Reading a nanobody interface on a bacterial monooxygenase, one edit at a time

The surface that this binder covers is a mixed one. Part of it is helix, crowded with acidic and basic side chains. Part is strand, where aromatic residues lie among charged ones. Loops rich in proline join the two. A binder here has to satisfy charges and also find places for greasy side chains. The target is an antibiotic biosynthesis monooxygenase from Hyphomonadaceae, and the binder is a nanobody, a single antibody domain that reaches its target mainly through three loops, CDR1, CDR2 and CDR3.

Every structure and every outcome below is computed, not measured in the laboratory.

Target sequence: MFTVIYRWKLKTGQEEAFRGRWAEATRMIRSRCGSYGSSLFYEADNIWCAIACWPSSEARDDCTREDPVPEKVWEKMRACVEERLPARELTLDTYLWSGEIRENPEASR

Starting nanobody: QVQLQESGGGLVQPGGSLRLSCAASGTTVRFTIMGWYRQAPGKERELVASISTKGRLNYAESVEGRFTISRDNVKNTLYLQMNSLKPEDTAMYYCRDLNWYSWGQGTQVTVSS

Predicted starting complex, target first:
């Protein structure tokens, strides 16, 4: 499993708009490129973090080249961001997660 | 803010060479998958070449063997070496940060006799 950690400092007051555009892009990427999906986290100081999981780095690179998300979605997402922080790329070494971690209940509606 | 500034375009004869540069700020090319795209008049933007953070290269079939993507991590700059240029390579060329899908302003390449 290949994992990318993205981090952003958002402009004050743009958090809901960012969440909406991020979710829209993430759903398209998941459905069109076969990613395992992503979760969005709040870190601190209006810094938000996403953890995106992929079958392989090649699958992620191929999806990135295909770019399945409309430019307008990216444009609106970027407009919410004050500062983009460096991404980190990780390869899974050991998996000890519980099987009880679940999707956000609001998303399942 | 991510800023990408392309340069090195121009008018060149068929069979000629150009080297495009993309000076980046607000992103680190070493830690970002980067790409070159082009857009010919009346056409959609298309990916020409990409380089992953681990150095994996990918090229469009139409340019493979003629174009070379590379980066200088000290200068934080992405390059596209274009050899054996053809009239069909005429386009606006864009640098792109593929973690955020942000674009540069573009540099024009015109290949004509």
């Amino acid at each position: 499993m290949f994992t990318v950690i993205y981090r952003w400092k958002l402009k004050t007051g743009q958090e809901e708009a960012f969440r909406g555009r991020w979710a829209e892009a993430t759903r398209m990427i998941r459905s069109r490129c076969g990613s395992y999906g992503s979760s969005l986290f709040y870190e601190a100081d209006n810094i938000w973090c996403a953890i995106a999981c992929w079958p392989s780095s090649e699958a992620r690179d191929d999806c990135t080249r295909e770019d399945p998300v409309p430019e307008k979605v990216w444009e609106k997402m970027r407009a919410c961001v004050e500062e983009r922080l460096p991404a980190r790329e990780l390869t899974l070494d050991t998996y000890l997660w519980s099987g009880e971690i679940r999707e956000n209940p609001e998303a399942s509606r | 803010q991510v800023q990408l500034q392309e340069s090195g375009g121009g008018l060149v004869q068929p069979g000629g060479s150009l080297r495009l540069s993309c000076a980046a700020s607000g992103t680190t090319v070493r830690f970002t998958i980067m790409g070159w795209y082009r857009q010919a008049p009346g056409k959609e933007r298309e990916l020409v070449a990409s380089i992953s953070t681990k150095g994996r290269l990918n090229y469009a079939e139409s340019v493979e063997g003629r174009f070379t993507i590379s980066r200088d991590n000290v200068k934080n700059t992405l390059y596209l070496q274009m050899n054996s240029l053809k009239p069909e390579d005429t386009a606006m060329y864009y640098c792109r940060d593929l973690n955020w899908y942000s674009w540069g302003q573009g540099t024009q390449v015109t290949v004509s006799s």

Residues are numbered sequentially along each chain as shown, not by an antibody scheme. On the target, the helical part includes E58, R60, D61, D62, T64, R65, E71, W74 and R78; the strands contribute F2, Y6, W8, R84 and E89; the loops include D67, V69, P70, P86 and A87. In the starting model, CDR1 and CDR2 lie over E58 to R65 and reach R84 and E89, while CDR3 runs from Y6 and W8 across to D67 and R78. Each mutant is compared with the template, the best design so far, and replaces it only if it scores higher.

What happens when an acid in CDR3 loses its side chain? The edit is D97G. In the template, the starting design, D97 forms a salt bridge with the target's R84.

Prediction: the mutant scores level with the template, which stays as it is. G97 has no steady contact with the target, and the pose shifts. Binder residue N99 swaps a hydrogen bond to R60 for one to the backbone of T64, and R96 loses its salt bridge with D67. The new contacts may offset the lost ones, so the D97 salt bridge does not look essential.

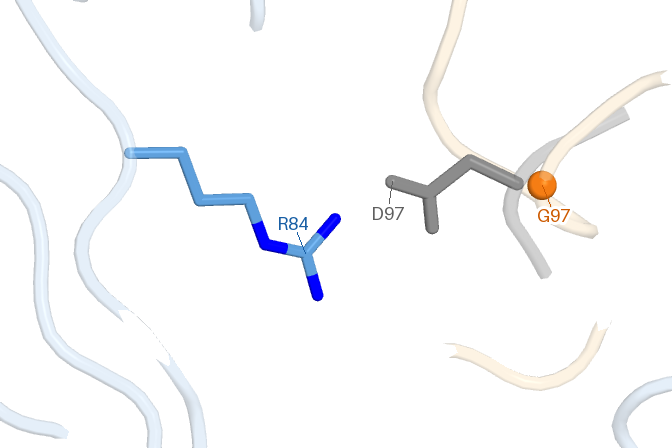
Close-up of D97G, with the old side chain in gray, the new one in orange and the target's R84 in blue. Each close-up shows one of several predicted models, with close polar atoms joined by dashes; a bond that most other predictions lack is treated as absent in the text.

Does a larger, aromatic side chain change matters in CDR2? The edit is N58Y. N58 packs against the target's R65.

Prediction: there is no clear difference, and the starting design remains the template. Y58 packs against the same R65. Elsewhere, N99 gains contact with A87, but I33 loses T64 and R96 loses its salt bridge with E71. The extra ring probably adds little because it meets no new target residue.

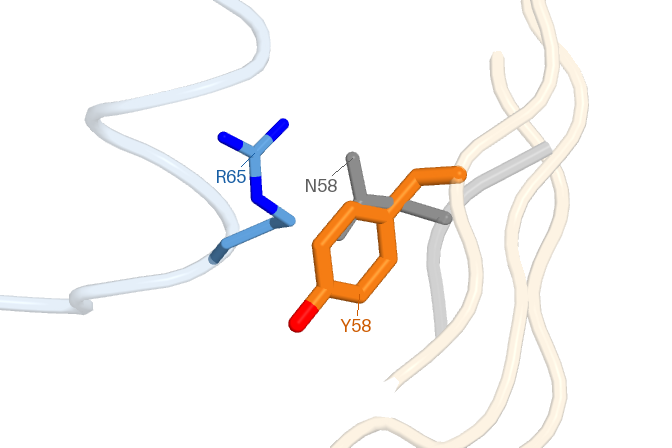
Close-up of N58Y beside the target's R65.

How much rests on a CDR2 arginine among charges of both signs? The edit is R56H. R56 packs against the target's E58 and forms a salt bridge with D62, but it also sits close to R65, which carries the same charge.

Prediction: the mutant comes out about even, so the template is unchanged. H56 makes no steady contact with the target, and N99 loses its hydrogen bond to R60. One likely reading is that losing the attraction to D62 is balanced by relief from R65.

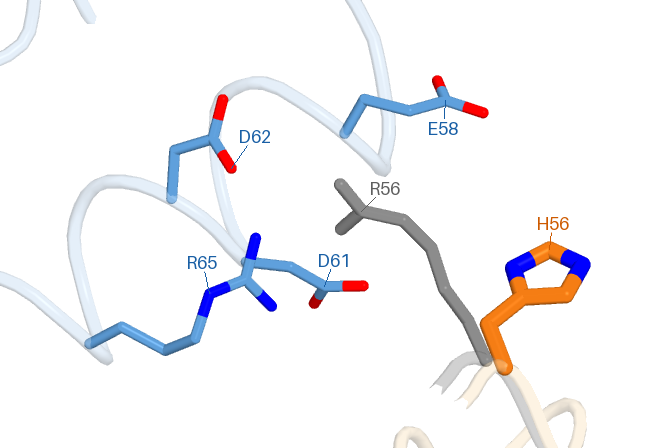
Close-up of R56H, with the target's E58, D61, D62 and R65 drawn.

Can an acid stand in for a large aromatic in CDR3? The edit is W100E. W100 packs against the target's W8 and R84, and its backbone hydrogen-bonds to R78.

Prediction: the mutant is expected to be a far weaker binder, and the template keeps W100. The model finds no placement for E100 that can be trusted, so its new contacts cannot be read. The likely cost is the broad aromatic surface beside W8, which a short charged side chain cannot replace, even with arginines nearby.

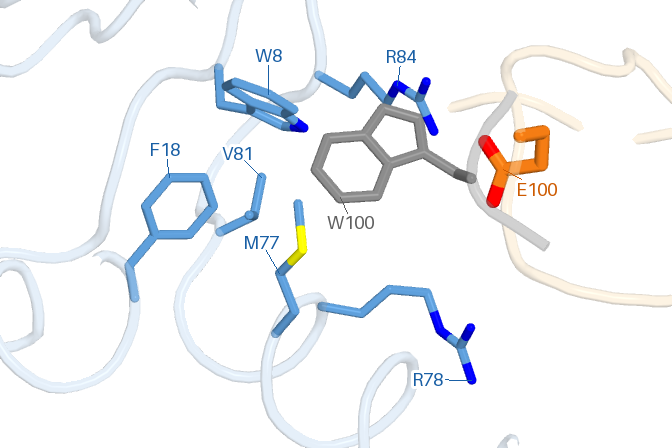
Close-up of W100E, with the target's W8, F18, M77, R78, V81 and R84 drawn.

What does a longer polar side chain do near the end of CDR3? The edit is S102Q. S102 only grazes the target's R78.

Prediction: the two designs are nearly tied, and S102 stays in the template. Q102 now packs against R78, a real gain in contact but apparently a minor one. A neutral side chain offers no charge to pair with that arginine, which may be why the gain counts for little.

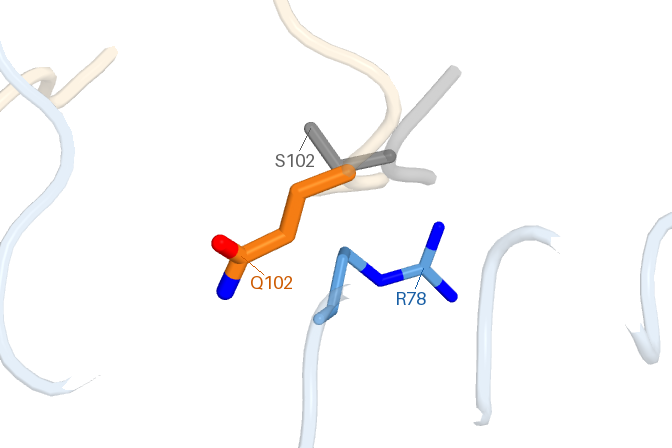
Close-up of S102Q beside the target's R78.

How exacting is a small greasy position in CDR3? The edit is L98V, which exchanges one hydrophobic residue for a slightly smaller one. L98 packs against the target's T64.

Prediction: the mutant falls far below the template, which keeps L98. No reliable pose emerges for V98. Both side chains are hydrophobic, so polarity is not the issue; the difference in size or shape may be, but the contacts do not explain so large a drop.

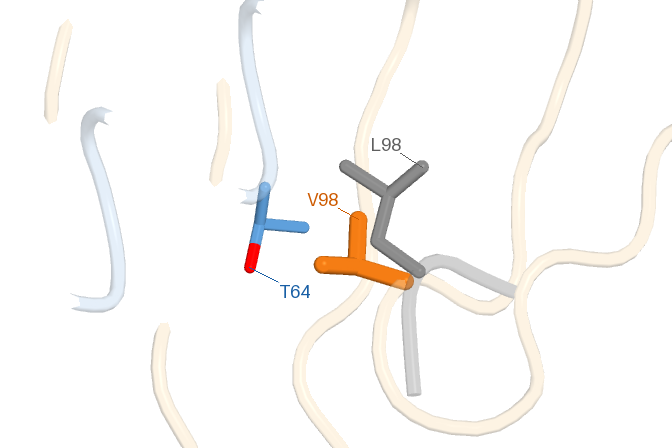
Close-up of L98V beside the target's T64.

What if D97 is replaced not by a bare glycine but by a bulky aromatic? The edit is D97Y. As before, the template's D97 holds a salt bridge with the target's R84.

Prediction: the mutant is predicted to bind more weakly, so D97 is retained. The position of Y97 is too uncertain for its contacts to be described. Since D97G also removes the charge and scores level, the bulk of tyrosine is a likelier culprit than the missing salt bridge.

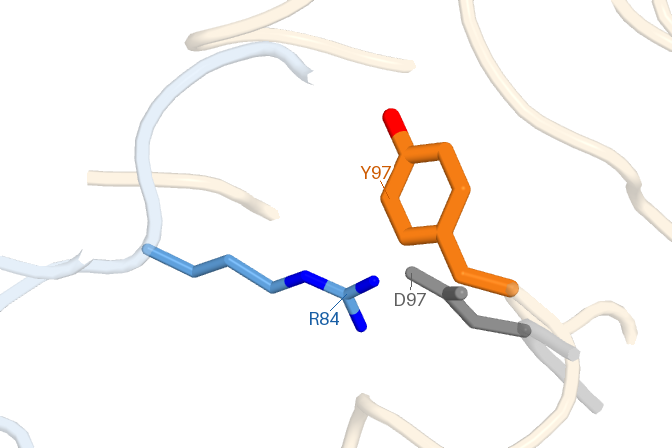
Close-up of D97Y beside the target's R84.

What can a tryptophan do in CDR1? The edit is T32W. T32 has no steady contact with the target.

Prediction: the mutant scores above the template and takes its place. W32 packs against the target's Y6, R84 and A87. The pose shifts as well: F31 reaches P86, L98 reaches R65 and Y101 reaches E71, while R96 loses its salt bridge with E71 and N99 its hydrogen bond to R60. The likely benefit is a large aromatic surface where the binder had made little use of the target.

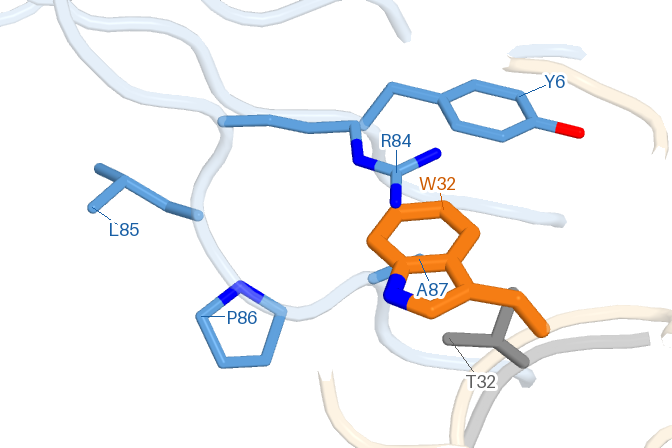
Close-up of T32W, with the target's Y6, R84, L85, P86 and A87 drawn.

Would an acid suit position 98, now that a basic residue is in reach? The edit is L98E, made on the template carrying W32. Here L98 packs against the target's T64 and R65.

Prediction: the mutant is expected to be a much weaker binder, and L98 stays. E98 has no dependable placement in the model. An acid could in principle pair with R65, but that possibility evidently does not make up for losing the hydrophobic side chain.

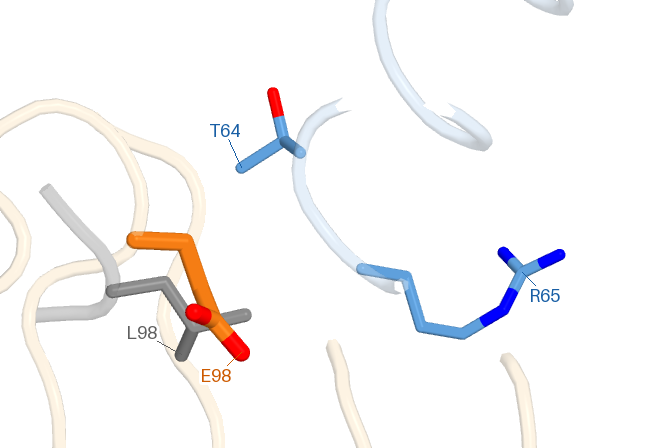
Close-up of L98E, with the target's T64 and R65 drawn.

How does a smaller ring fare further along CDR3? The edit is Y101H. Y101 packs against the target's E71, E75 and R78, and its backbone hydrogen-bonds to R78.

Prediction: the result is about equal, so the template still carries Y101. H101 hydrogen-bonds to D67 and W74, packs against W74 and keeps the backbone bond to R78. W32 also gains P86, while S50 loses R65. New polar contacts probably make up for the packing given up, without a net gain.

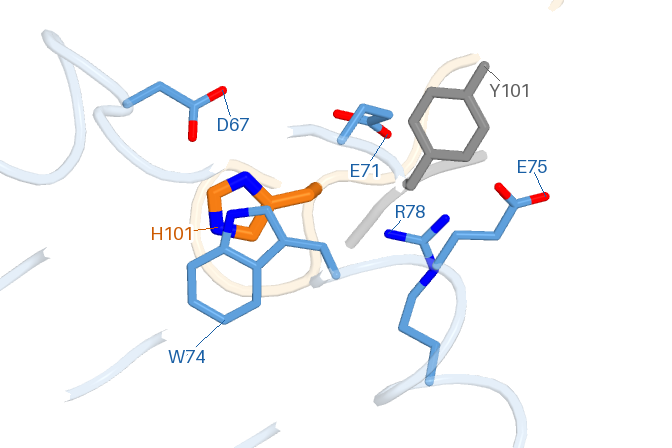
Close-up of Y101H, with the target's D67, E71, W74, E75 and R78 drawn.

And if the same position takes a long, positively charged side chain? The edit is Y101R, on the same template, where Y101 touches E71, E75 and R78 as just described.

Prediction: the mutant is predicted to bind more tightly, and R101 joins W32 in the template. R101 forms salt bridges with the target's D67 and E71, hydrogen-bonds to the backbone of V69, and packs against D67, V69 and W74. W32 again gains P86. A full positive charge between two acids is the plausible advantage over both tyrosine and histidine.

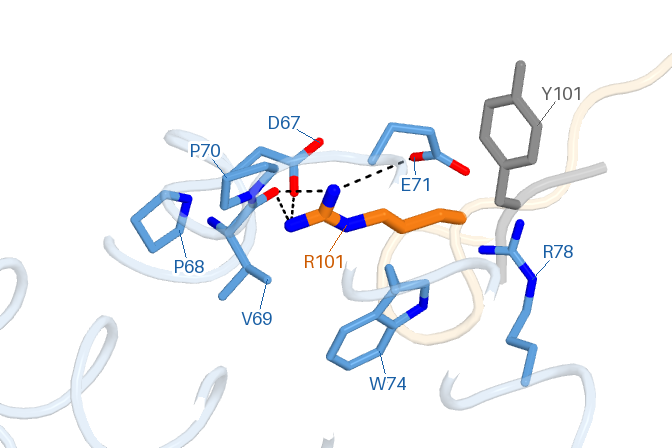
Close-up of Y101R, with the target's D67, P68, V69, P70, E71, W74 and R78 drawn.

Can a greasy ring replace a small polar residue in CDR2? The edit is T53F. T53 hydrogen-bonds to the target's E89 and packs against it.

Prediction: the mutant scores below the template, which keeps T53. F53 still packs against E89 but no longer hydrogen-bonds to it. Nearby, R56 loses its salt bridge with E58 and sits close to the like-charged R65. Phenylalanine cannot answer an acid with a polar group, which probably accounts for part of the loss.

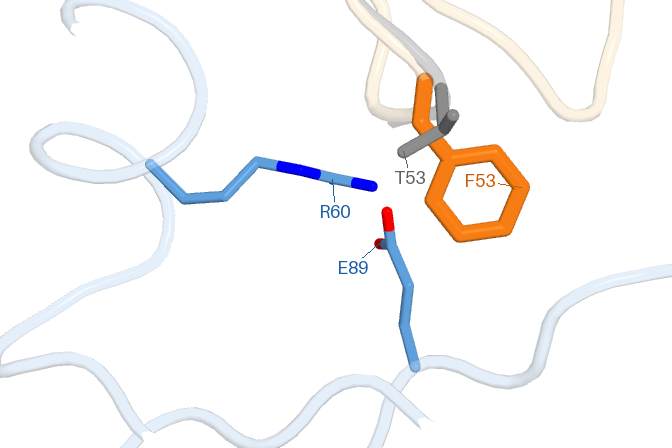
Close-up of T53F, with the target's R60 and E89 drawn.

Does it matter which positively charged residue sits next door? The edit is K54R, which keeps the charge and changes the group that carries it. K54 only brushes the target's F2 and E89.

Prediction: the mutant is expected to be a stronger binder, and R54 enters the template beside W32 and R101. R54 packs against F2, forms a salt bridge with E89 and hydrogen-bonds to T91. Charge alone cannot be the reason, since lysine has it too; arginine's larger, multiply hydrogen-bonding end group is the likely difference.

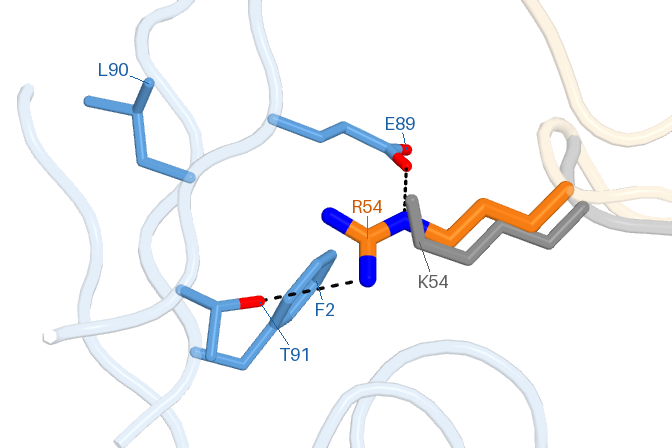
Close-up of K54R, with the target's F2, E89, L90 and T91 drawn.

Is the tryptophan in CDR1 still doing work now that its surroundings have changed? The edit is W32T, which restores the original residue. W32 packs against the target's Y6, R84, P86 and A87.

Prediction: the mutant is predicted to bind more weakly, and W32 stays. T32 has only a slight contact with R84. R101 also loses its salt bridge with E71 and its hydrogen bond to the backbone of V69. This agrees with the earlier T32W result: the aromatic surface seems to help in both settings.

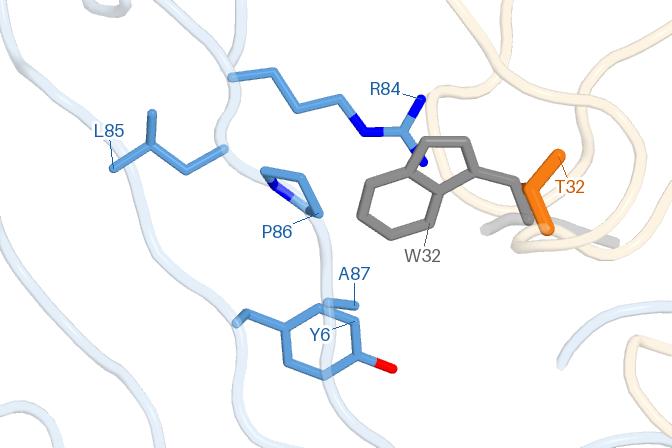
Close-up of W32T, with the target's Y6, R84, L85, P86 and A87 drawn.

Is there room for a longer, greasier side chain at the start of CDR2? The edit is S52M. S52 makes only marginal contact with the target's D61.

Prediction: the mutant drops far below the template, so S52 is kept. M52 does pack against D61 and R65, and L98 gains T64, but W32 loses Y6 and I33 loses D61. The added bulk probably disturbs its neighbors, and a greasy side chain has little to offer two charged residues.

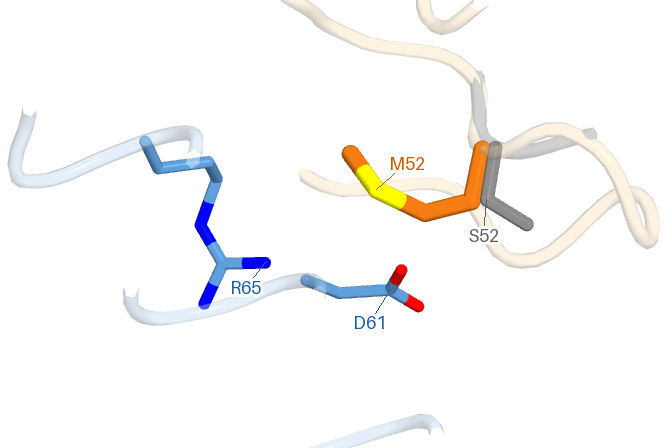
Close-up of S52M, with the target's D61 and R65 drawn.

What does a negative charge add in the middle of CDR3? The edit is N99D, nearly a pure change of charge. N99 lies lightly against the target's T64, W74 and R84.

Prediction: the mutant is on a par with the template, which remains unchanged. D99 has the same light contacts, plus an equally slight one with Y6. With no firm contact made or lost, the new charge seems to find no partner strong enough to matter.

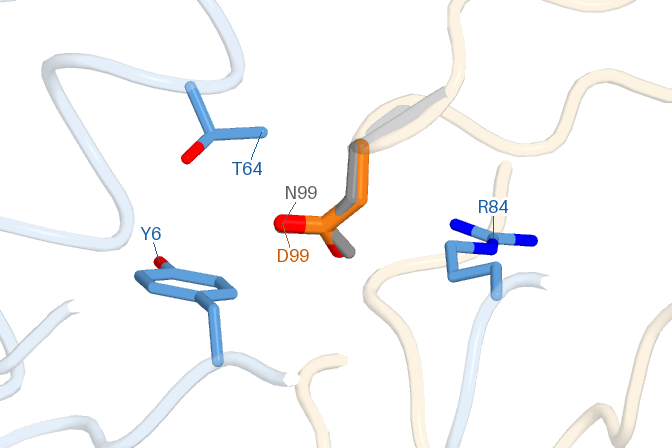
Close-up of N99D, with the target's Y6, T64 and R84 drawn.

The best design overall is therefore the starting nanobody with T32W, Y101R and K54R. It is predicted to bind far more tightly than the start, although the model is only moderately confident of its interface.

Final nanobody: QVQLQESGGGLVQPGGSLRLSCAASGTTVRFWIMGWYRQAPGKERELVASISTRGRLNYAESVEGRFTISRDNVKNTLYLQMNSLKPEDTAMYYCRDLNWRSWGQGTQVTVSS

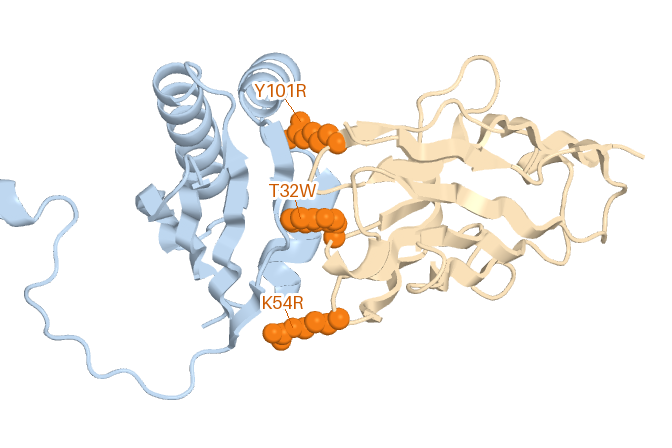
The whole final complex, with the target in pale blue, the binder in pale orange and the side chains that differ from the start as orange spheres.

What does this target want from a binder? The predictions favor a large aromatic at position 32, against the target's Y6, R84, P86 and A87; adding W32 helps and removing it hurts. They favor arginine at 101, facing D67 and E71, where tyrosine and histidine score lower, and arginine at 54, facing F2, E89 and T91, where lysine does less.

Other positions are best left alone. L98 tolerates neither valine nor an acid, though the reason for its strictness against valine is unclear. W100 should not become an acid; other aromatics there are untested. T53 is better small and polar beside E89 than as phenylalanine, and S52 is better small than as methionine. At 97, aspartate and glycine score alike, but tyrosine is worse, so bulk is the thing to avoid.

Positions 56, 58, 99 and 102 look permissive for the single change tried at each. That includes R56, whose salt bridges look important but can apparently be spared. The broader lesson is that a new contact is not enough: the predictions favor arginines that meet acids and an aromatic that meets the mixed strand surface, without crowding the residues around them.